The target is a 4'-phosphopantetheinyl transferase family protein from Streptomyces: MGIDAEESAPLPEGVLDLVALPPERDLVERLGAQSDAVAWDRLLFSCKEAVYKVWFPLAQRMLGFDGARIDIDSRGFFSAWFLVPPPRAAGAPVPRLTGRWLHRDGLILTAIALPLSVSGSPVRATHTRAPSRALLGTEKR

The starting binder is a 112-residue nanobody: EVQLVESGGGLVQAGGSLRLSCVASGILSGYNYMAWYRQPPGNERDWVATIVNDRIKFADSVKGRFTVSRDNAKNTLYLQMNSLEPEDTATYYCWDWKRDIWGQGTLVTVSS

Predicted structure:
Amino acid sequence: MGIDAEESAPLPEGVLDLVALPPERDLVERLGAQSDAVAWDRLLFSCKEAVYKVWFPLAQRMLGFDGARIDIDSRGFFSAWFLVPPPRAAGAPVPRLTGRWLHRDGLILTAIALPLSVSGSPVRATHTRAPSRALLGTEKR
Amino acid sequence: EVQLVESGGGLVQAGGSLRLSCVASGILSGYNYMAWYRQPPGNERDWVATIVNDRIKFADSVKGRFTVSRDNAKNTLYLQMNSLEPEDTATYYCWDWKRDIWGQGTLVTVSS
Repeated sequence: MGIDAEESAPLPEGVLDLVALPPERDLVERLGAQSDAVAWDRLLFSCKEAVYKVWFPLAQRMLGFDGARIDIDSRGFFSAWFLVPPPRAAGAPVPRLTGRWLHRDGLILTAIALPLSVSGSPVRATHTRAPSRALLGTEKR
Repeated sequence: EVQLVESGGGLVQAGGSLRLSCVASGILSGYNYMAWYRQPPGNERDWVATIVNDRIKFADSVKGRFTVSRDNAKNTLYLQMNSLEPEDTATYYCWDWKRDIWGQGTLVTVSS
């Protein structure tokens, strides 16, 4: 399970350009045109953080912000498609994640639950904290 | 409790350089989600630079003159400011925008 929490405030200038794929920028713009009650750019960032928190325990390597494409609906659901070789859970590839989002009382929350494995055993989403240097994206030096 | 403290401000002639530091006073690993803003006297805060992991984006007004670097061993984020102009006169702030922690600012004055 991957969880992220953010204050419901717009991303700082320049952040969206660094974290969003072109279709995700279009998504944020469309959602913003329908409603300004949610910081949709911050929600996109939060979705990517939640995806990374599922990714890292399974893959044990970096995932860039361009490594997954996020889609968000206005009804509290989002999906993520890996654009790199997907992680594996219980021996099976996981090419897509689905999650829920919530905006309430100045907070944005995102959550992803892993699907059950093909063997019928629950796939355990760990609460393992991602290392501070292994967040979505690589550092340029 | 984490606090950010900027330093390195001062008076400099146009064309000069300064390096600003942003130091965390608690446990803060990385400097992965940071920004630099500045507030000219009597004006609102203006964006200067944004850091997301290893990617950095600059405001057009400072692009090519300012750079950002980190020293993780010293838990310090740097803003190197070159070819300073009087319009760069401002109080400079670092901001951890994931945690919503602002520094108190350091004043830079560029004289003509």

The site includes the target's acidic strand (D4 to E7), the following loop (L11 to G14), helical residues such as V15, L18, F45 and E49, and a loop carrying F65. Numbering runs sequentially along each chain, with no antibody scheme. All structures and outcomes here are computed predictions that no experiment has verified.

## G30H/W95M/W97L

What happens with G30H in CDR1 and W95M/W97L in CDR3? The predicted loss is large. The binder's W95 originally rests on target P12, while W97 contacts target L11, P12, V15 and F45 and makes a backbone hydrogen bond to R42. The variant cannot be placed reliably. Losing the broad rings is a plausible cause, though no mutation is isolated.

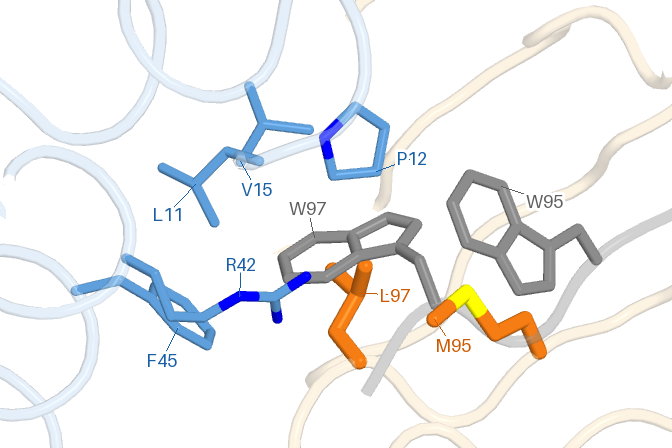
W97L and W95M near target P12 and F45, with old side chains in gray, new ones in orange and target residues in blue. Only one of the repeated predictions is pictured each time, with dashes for its possible hydrogen bonds; the text follows the consensus of the predictions, so the two can differ.

## D54S

Does D54S in CDR2 matter? Predicted affinity holds level. Serine gives up aspartate's contact with target K140, which suggests that contact contributes little.

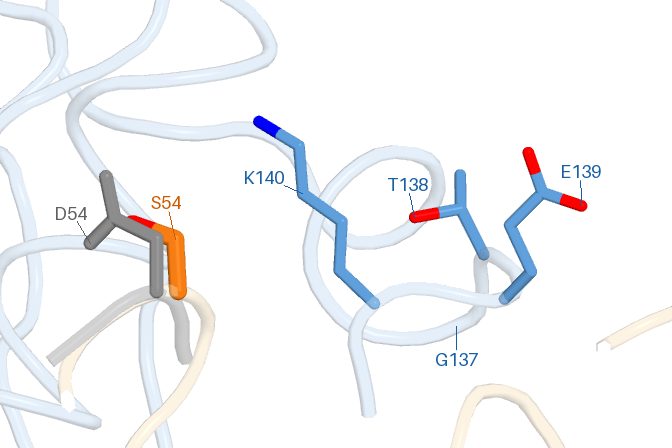
D54S beside target G137 to K140.

## Y33L/I56M

How does the binder take Y33L/I56M? Predicted binding is much weaker. The binder's Y33 normally lies against target F45 and hydrogen-bonds to E49, whereas its I56 has no consistent partner. No dependable complex emerges, so contacts cannot show which mutation is responsible.

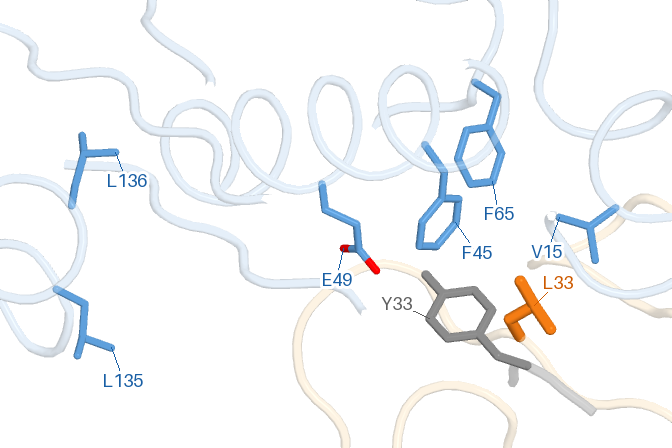
Y33L near target F45 and E49.

## Y33N

What about Y33N alone? The predicted effect is neutral. Asparagine only grazes target F45 and loses the bond to E49, but new salt bridges may compensate: binder K98 with target E49, and binder R55 with target D66. Removing tyrosine therefore cannot by itself explain the previous loss.

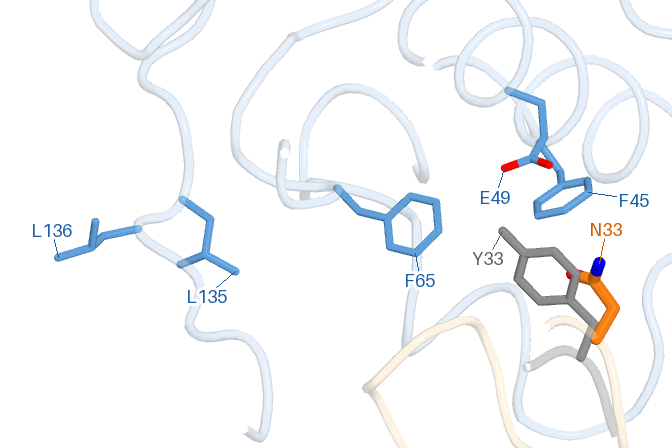
Y33N with target F45, E49 and F65.

## N53F/D54F

What do two phenylalanines, N53F/D54F, do in CDR2? Predicted binding stays about the same. The binder's F53 settles against target M62 and F65, where asparagine hardly reaches, but its F54 drops the contact with target K140. The added hydrophobic surface brings no apparent net benefit.

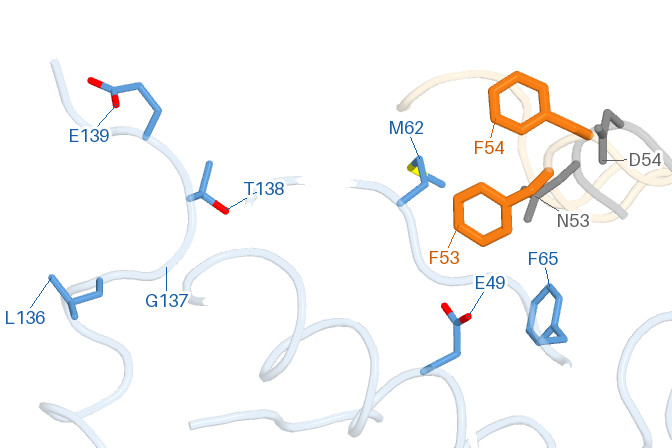
N53F/D54F near target M62 and F65.

## G30E

Does adding a charge to CDR1 with G30E register? There is no clear predicted change. Glycine has no regular partner and glutamate merely brushes target S132, as expected of a peripheral position.

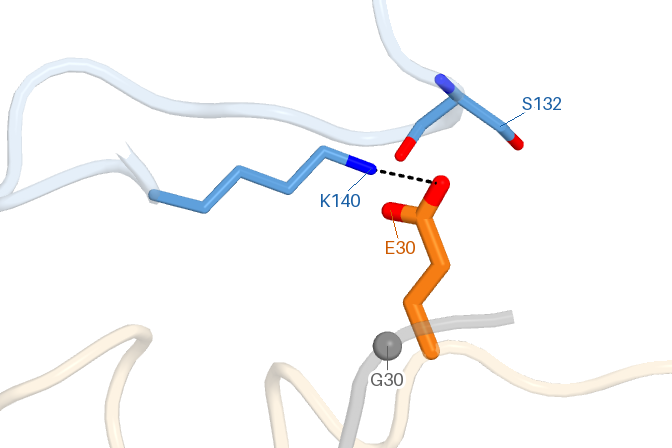
G30E with target S132 and K140.

## K98L

What follows when K98L removes a charge from CDR3? Predicted affinity is essentially unchanged. Leucine keeps lysine's contact with target F45 but loses the salt bridges to D4 and E6. Those bridges seem dispensable here, perhaps because burying a charge costs much of what pairing it earns.

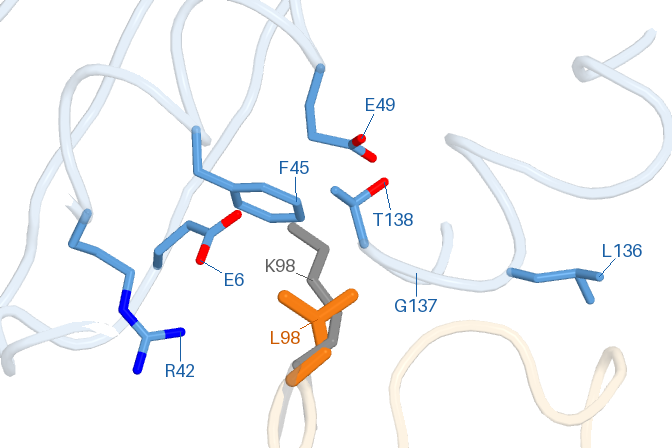
K98L near target E6 and F45.

## D54N/R55L

How does D54N/R55L, which removes neighbouring charges from CDR2, fare? Predicted affinity increases, and this variant replaces the start as the best design so far. The binder's N54 trades target K140 for G137 and T138. Its L55 retains arginine's contact with target L18 and adds F65. Leucine plausibly suits that hydrophobic pair better, though either mutation could supply the gain.

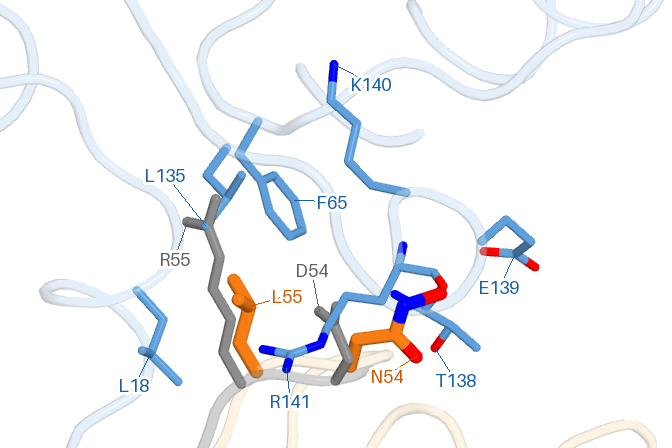
D54N/R55L near target L18, F65, T138 and K140.

## N32I/Y33H/V52W

What does N32I/Y33H/V52W do on this new background? The predicted effect is strongly negative. Binder position 32 remains without a partner, and H33 preserves tyrosine's contacts with target F45 and E49. Valine 52 fits among target V15, L18 and F65, but tryptophan reaches V19, F45, F65 and E49, and the binder shifts. The ring may be too bulky, although the other mutations could share the blame.

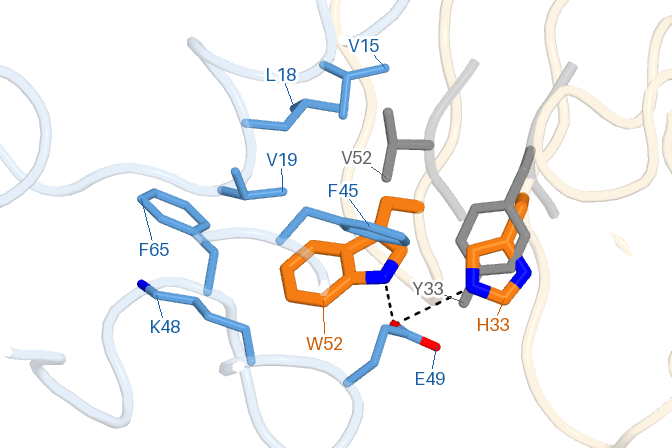
V52W and Y33H among target V15, L18, F45 and F65.

## N53L

Does N53L make a difference? Predicted binding is comparable to that of the best design so far. Leucine exchanges asparagine's contact with target G137 for F65 and R133. As with phenylalanine earlier, hydrophobic contact from this position seems to add little.

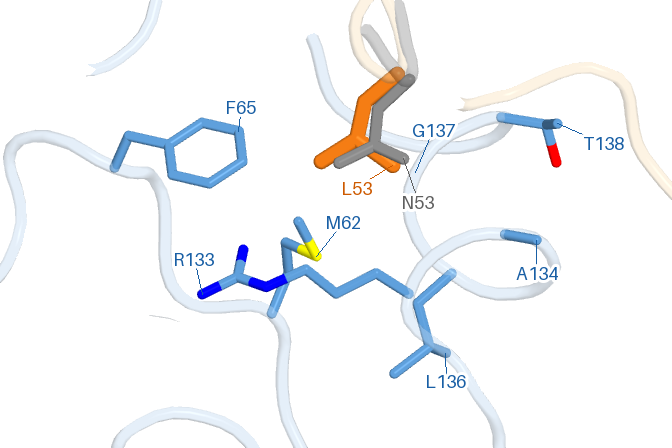
N53L near target F65, R133 and G137.

## N54S/L55Y

What comes of N54S/L55Y? Predicted affinity decreases. Serine lets go of target G137 and T138, while tyrosine touches L18 and F65 just as leucine does. Serine was harmless earlier, hinting that the larger, more polar tyrosine fits less well, but asparagine's lost contacts may also matter.

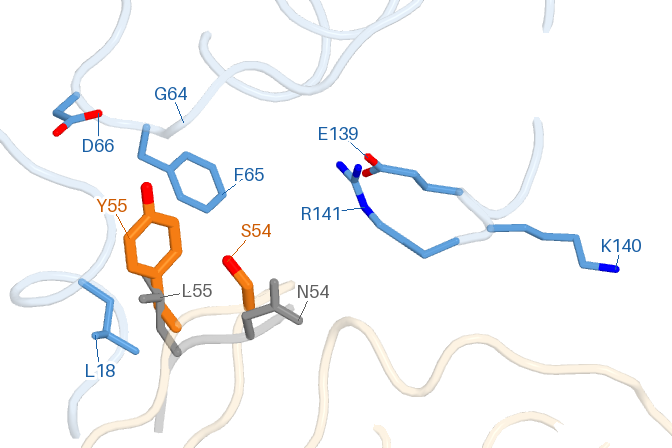
L55Y and N54S near target L18, F65 and K140.

## K98E

What if K98E reverses the charge in CDR3? The result is a large predicted loss. Lysine pairs with target D4 and E6, whereas the glutamate variant finds no convincing binding position. Since neutral leucine was tolerated, repulsion from the acidic strand is a likelier explanation than the missing salt bridges.

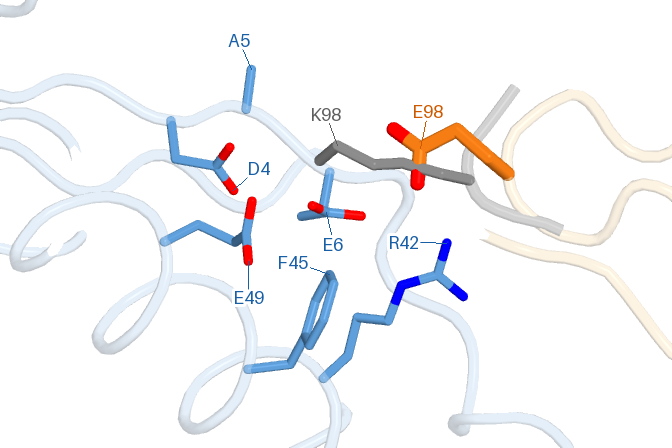
K98E beside target D4, E6 and E49.

## N53R

How does a positive charge in CDR2, N53R, play out? Predicted binding is stronger, and the mutation joins D54N/R55L in the best design so far. Where asparagine touches target G137, arginine forms a salt bridge with E49, lies against Y52 and F65, and hydrogen-bonds to the backbone of L63. Leucine and phenylalanine also reach target F65 without a gain, so arginine's length and charged tip probably make the difference.

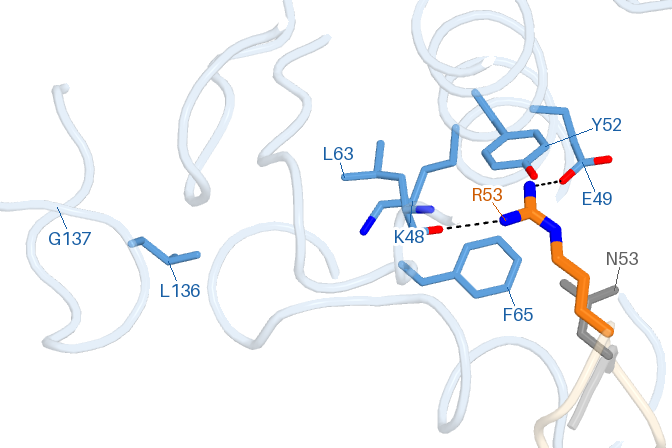
N53R among target E49, Y52, L63 and F65.

## R53N/L55F

Where does R53N/L55F lead? Predicted affinity decreases sharply. Restoring asparagine removes arginine's network, leaving a glancing contact with target F65. Phenylalanine at binder position 55 keeps target L18 but loses F65. Undoing N53R likely explains part of the drop, and the larger ring may add to it.

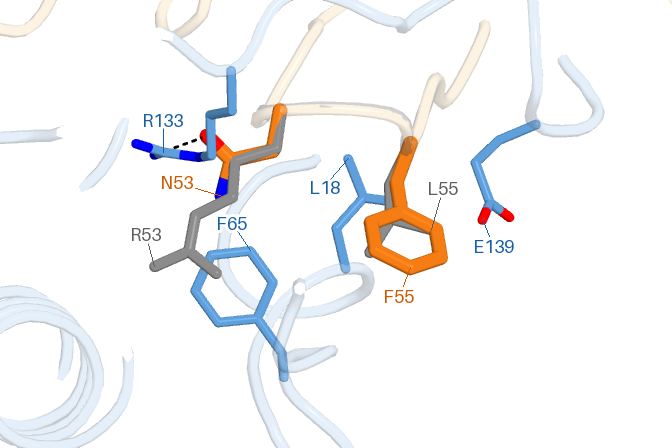
R53N/L55F near target L18 and F65, with the old binder laid onto the new pose.

## Y33P/T50R

What is the effect of Y33P/T50R? Predicted binding is far weaker. Proline loses tyrosine's bond to target E49 and scarcely meets F45. Arginine keeps threonine's contacts with target V15 and the E13 backbone, but binder W47 comes away from target E13 and G14, and binder V52 from target L18. Crowding by arginine or a backbone constrained by proline could each be responsible.

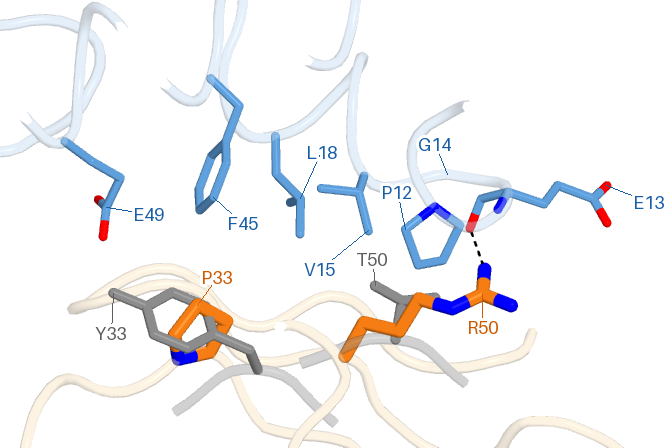
T50R and Y33P near target E13, V15, F45 and E49.

## S29Y/T50S/D100N

How does S29Y/T50S/D100N, one mutation in each CDR, turn out? It brings a predicted gain, and all three are carried forward. The binder's D100 sits near the like-charged target E7, and asparagine replaces that repulsion with a hydrogen bond. Binder S50 loses target V15 but keeps its bond to the E13 backbone, while framework residues Y37 and W47 gain hydrogen bonds to that same target residue. Binder position 29 has no lasting contact before or after. Charge relief and a closer fit around the loop are both plausible, but neither is tested alone.

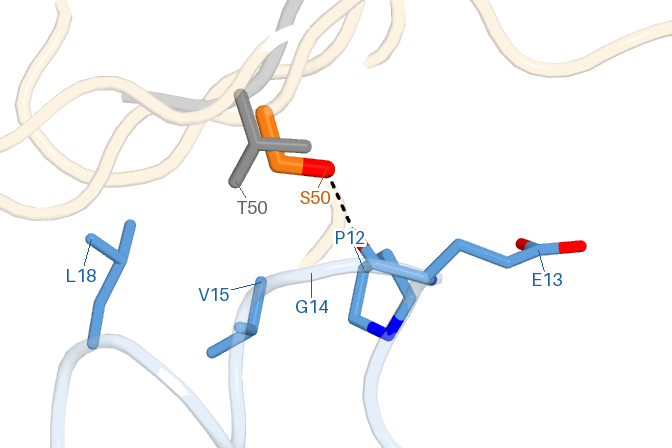
T50S beside target P12 to V15.

## Y33V/S50D

What does Y33V/S50D do? The predicted effect is strongly negative. It replaces the binder's partners for target E49 and the E13 backbone, and the resulting complex is too uncertain to interpret. Aspartate may be repelled by target E13, though valine could also contribute.

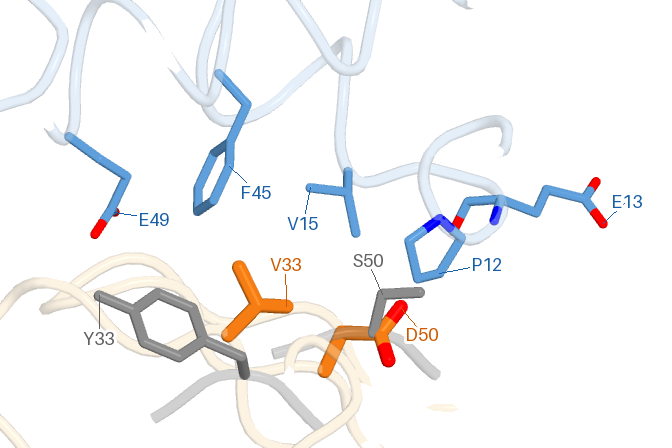
Y33V/S50D near target E13, F45 and E49.

## The resulting design

The overall best carries S29Y/T50S/N53R/D54N/R55L/D100N and is predicted to bind far more strongly than the start: EVQLVESGGGLVQAGGSLRLSCVASGILYGYNYMAWYRQPPGNERDWVASIVRNLIKFADSVKGRFTVSRDNAKNTLYLQMNSLEPEDTATYYCWDWKRNIWGQGTLVTVSS

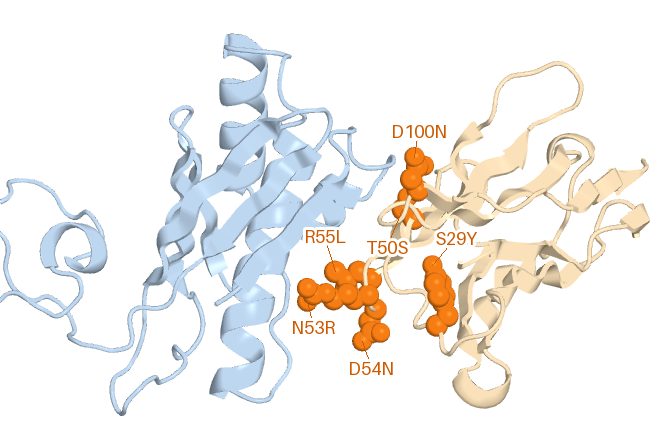
The final complex, with the target in pale blue, the binder in pale orange and side chains that differ from the start as orange spheres.

## What this target wants

The predictions favor a hydrophobic centre with well-matched polar edges. Binder W95 and W97 cover target P12, with W97 extending to V15 and F45, and compact binder V52 sits among target V15, L18, V19 and F65. Variants that shrink those tryptophans or enlarge the valine fare badly, always alongside other mutations. At binder position 55, beside target L18, leucine appears preferable to an aromatic ring, with the same caveat.

The clearest single preference is arginine at binder position 53, which reaches target E49 while resting on Y52 and F65. Facing the target's acidic strand, the predictions accept lysine or leucine at binder position 98 and appear to favor neutral asparagine at 100. A small hydroxyl side chain at binder position 50 suits the target's E13 backbone, with framework Y37 and W47 alongside. Binder Y33 is a sensible residue to keep, although asparagine is tolerated.

The predictions argue most directly against a negative charge at binder position 98, and more tentatively against bulk at 52 or a charged side chain at 50.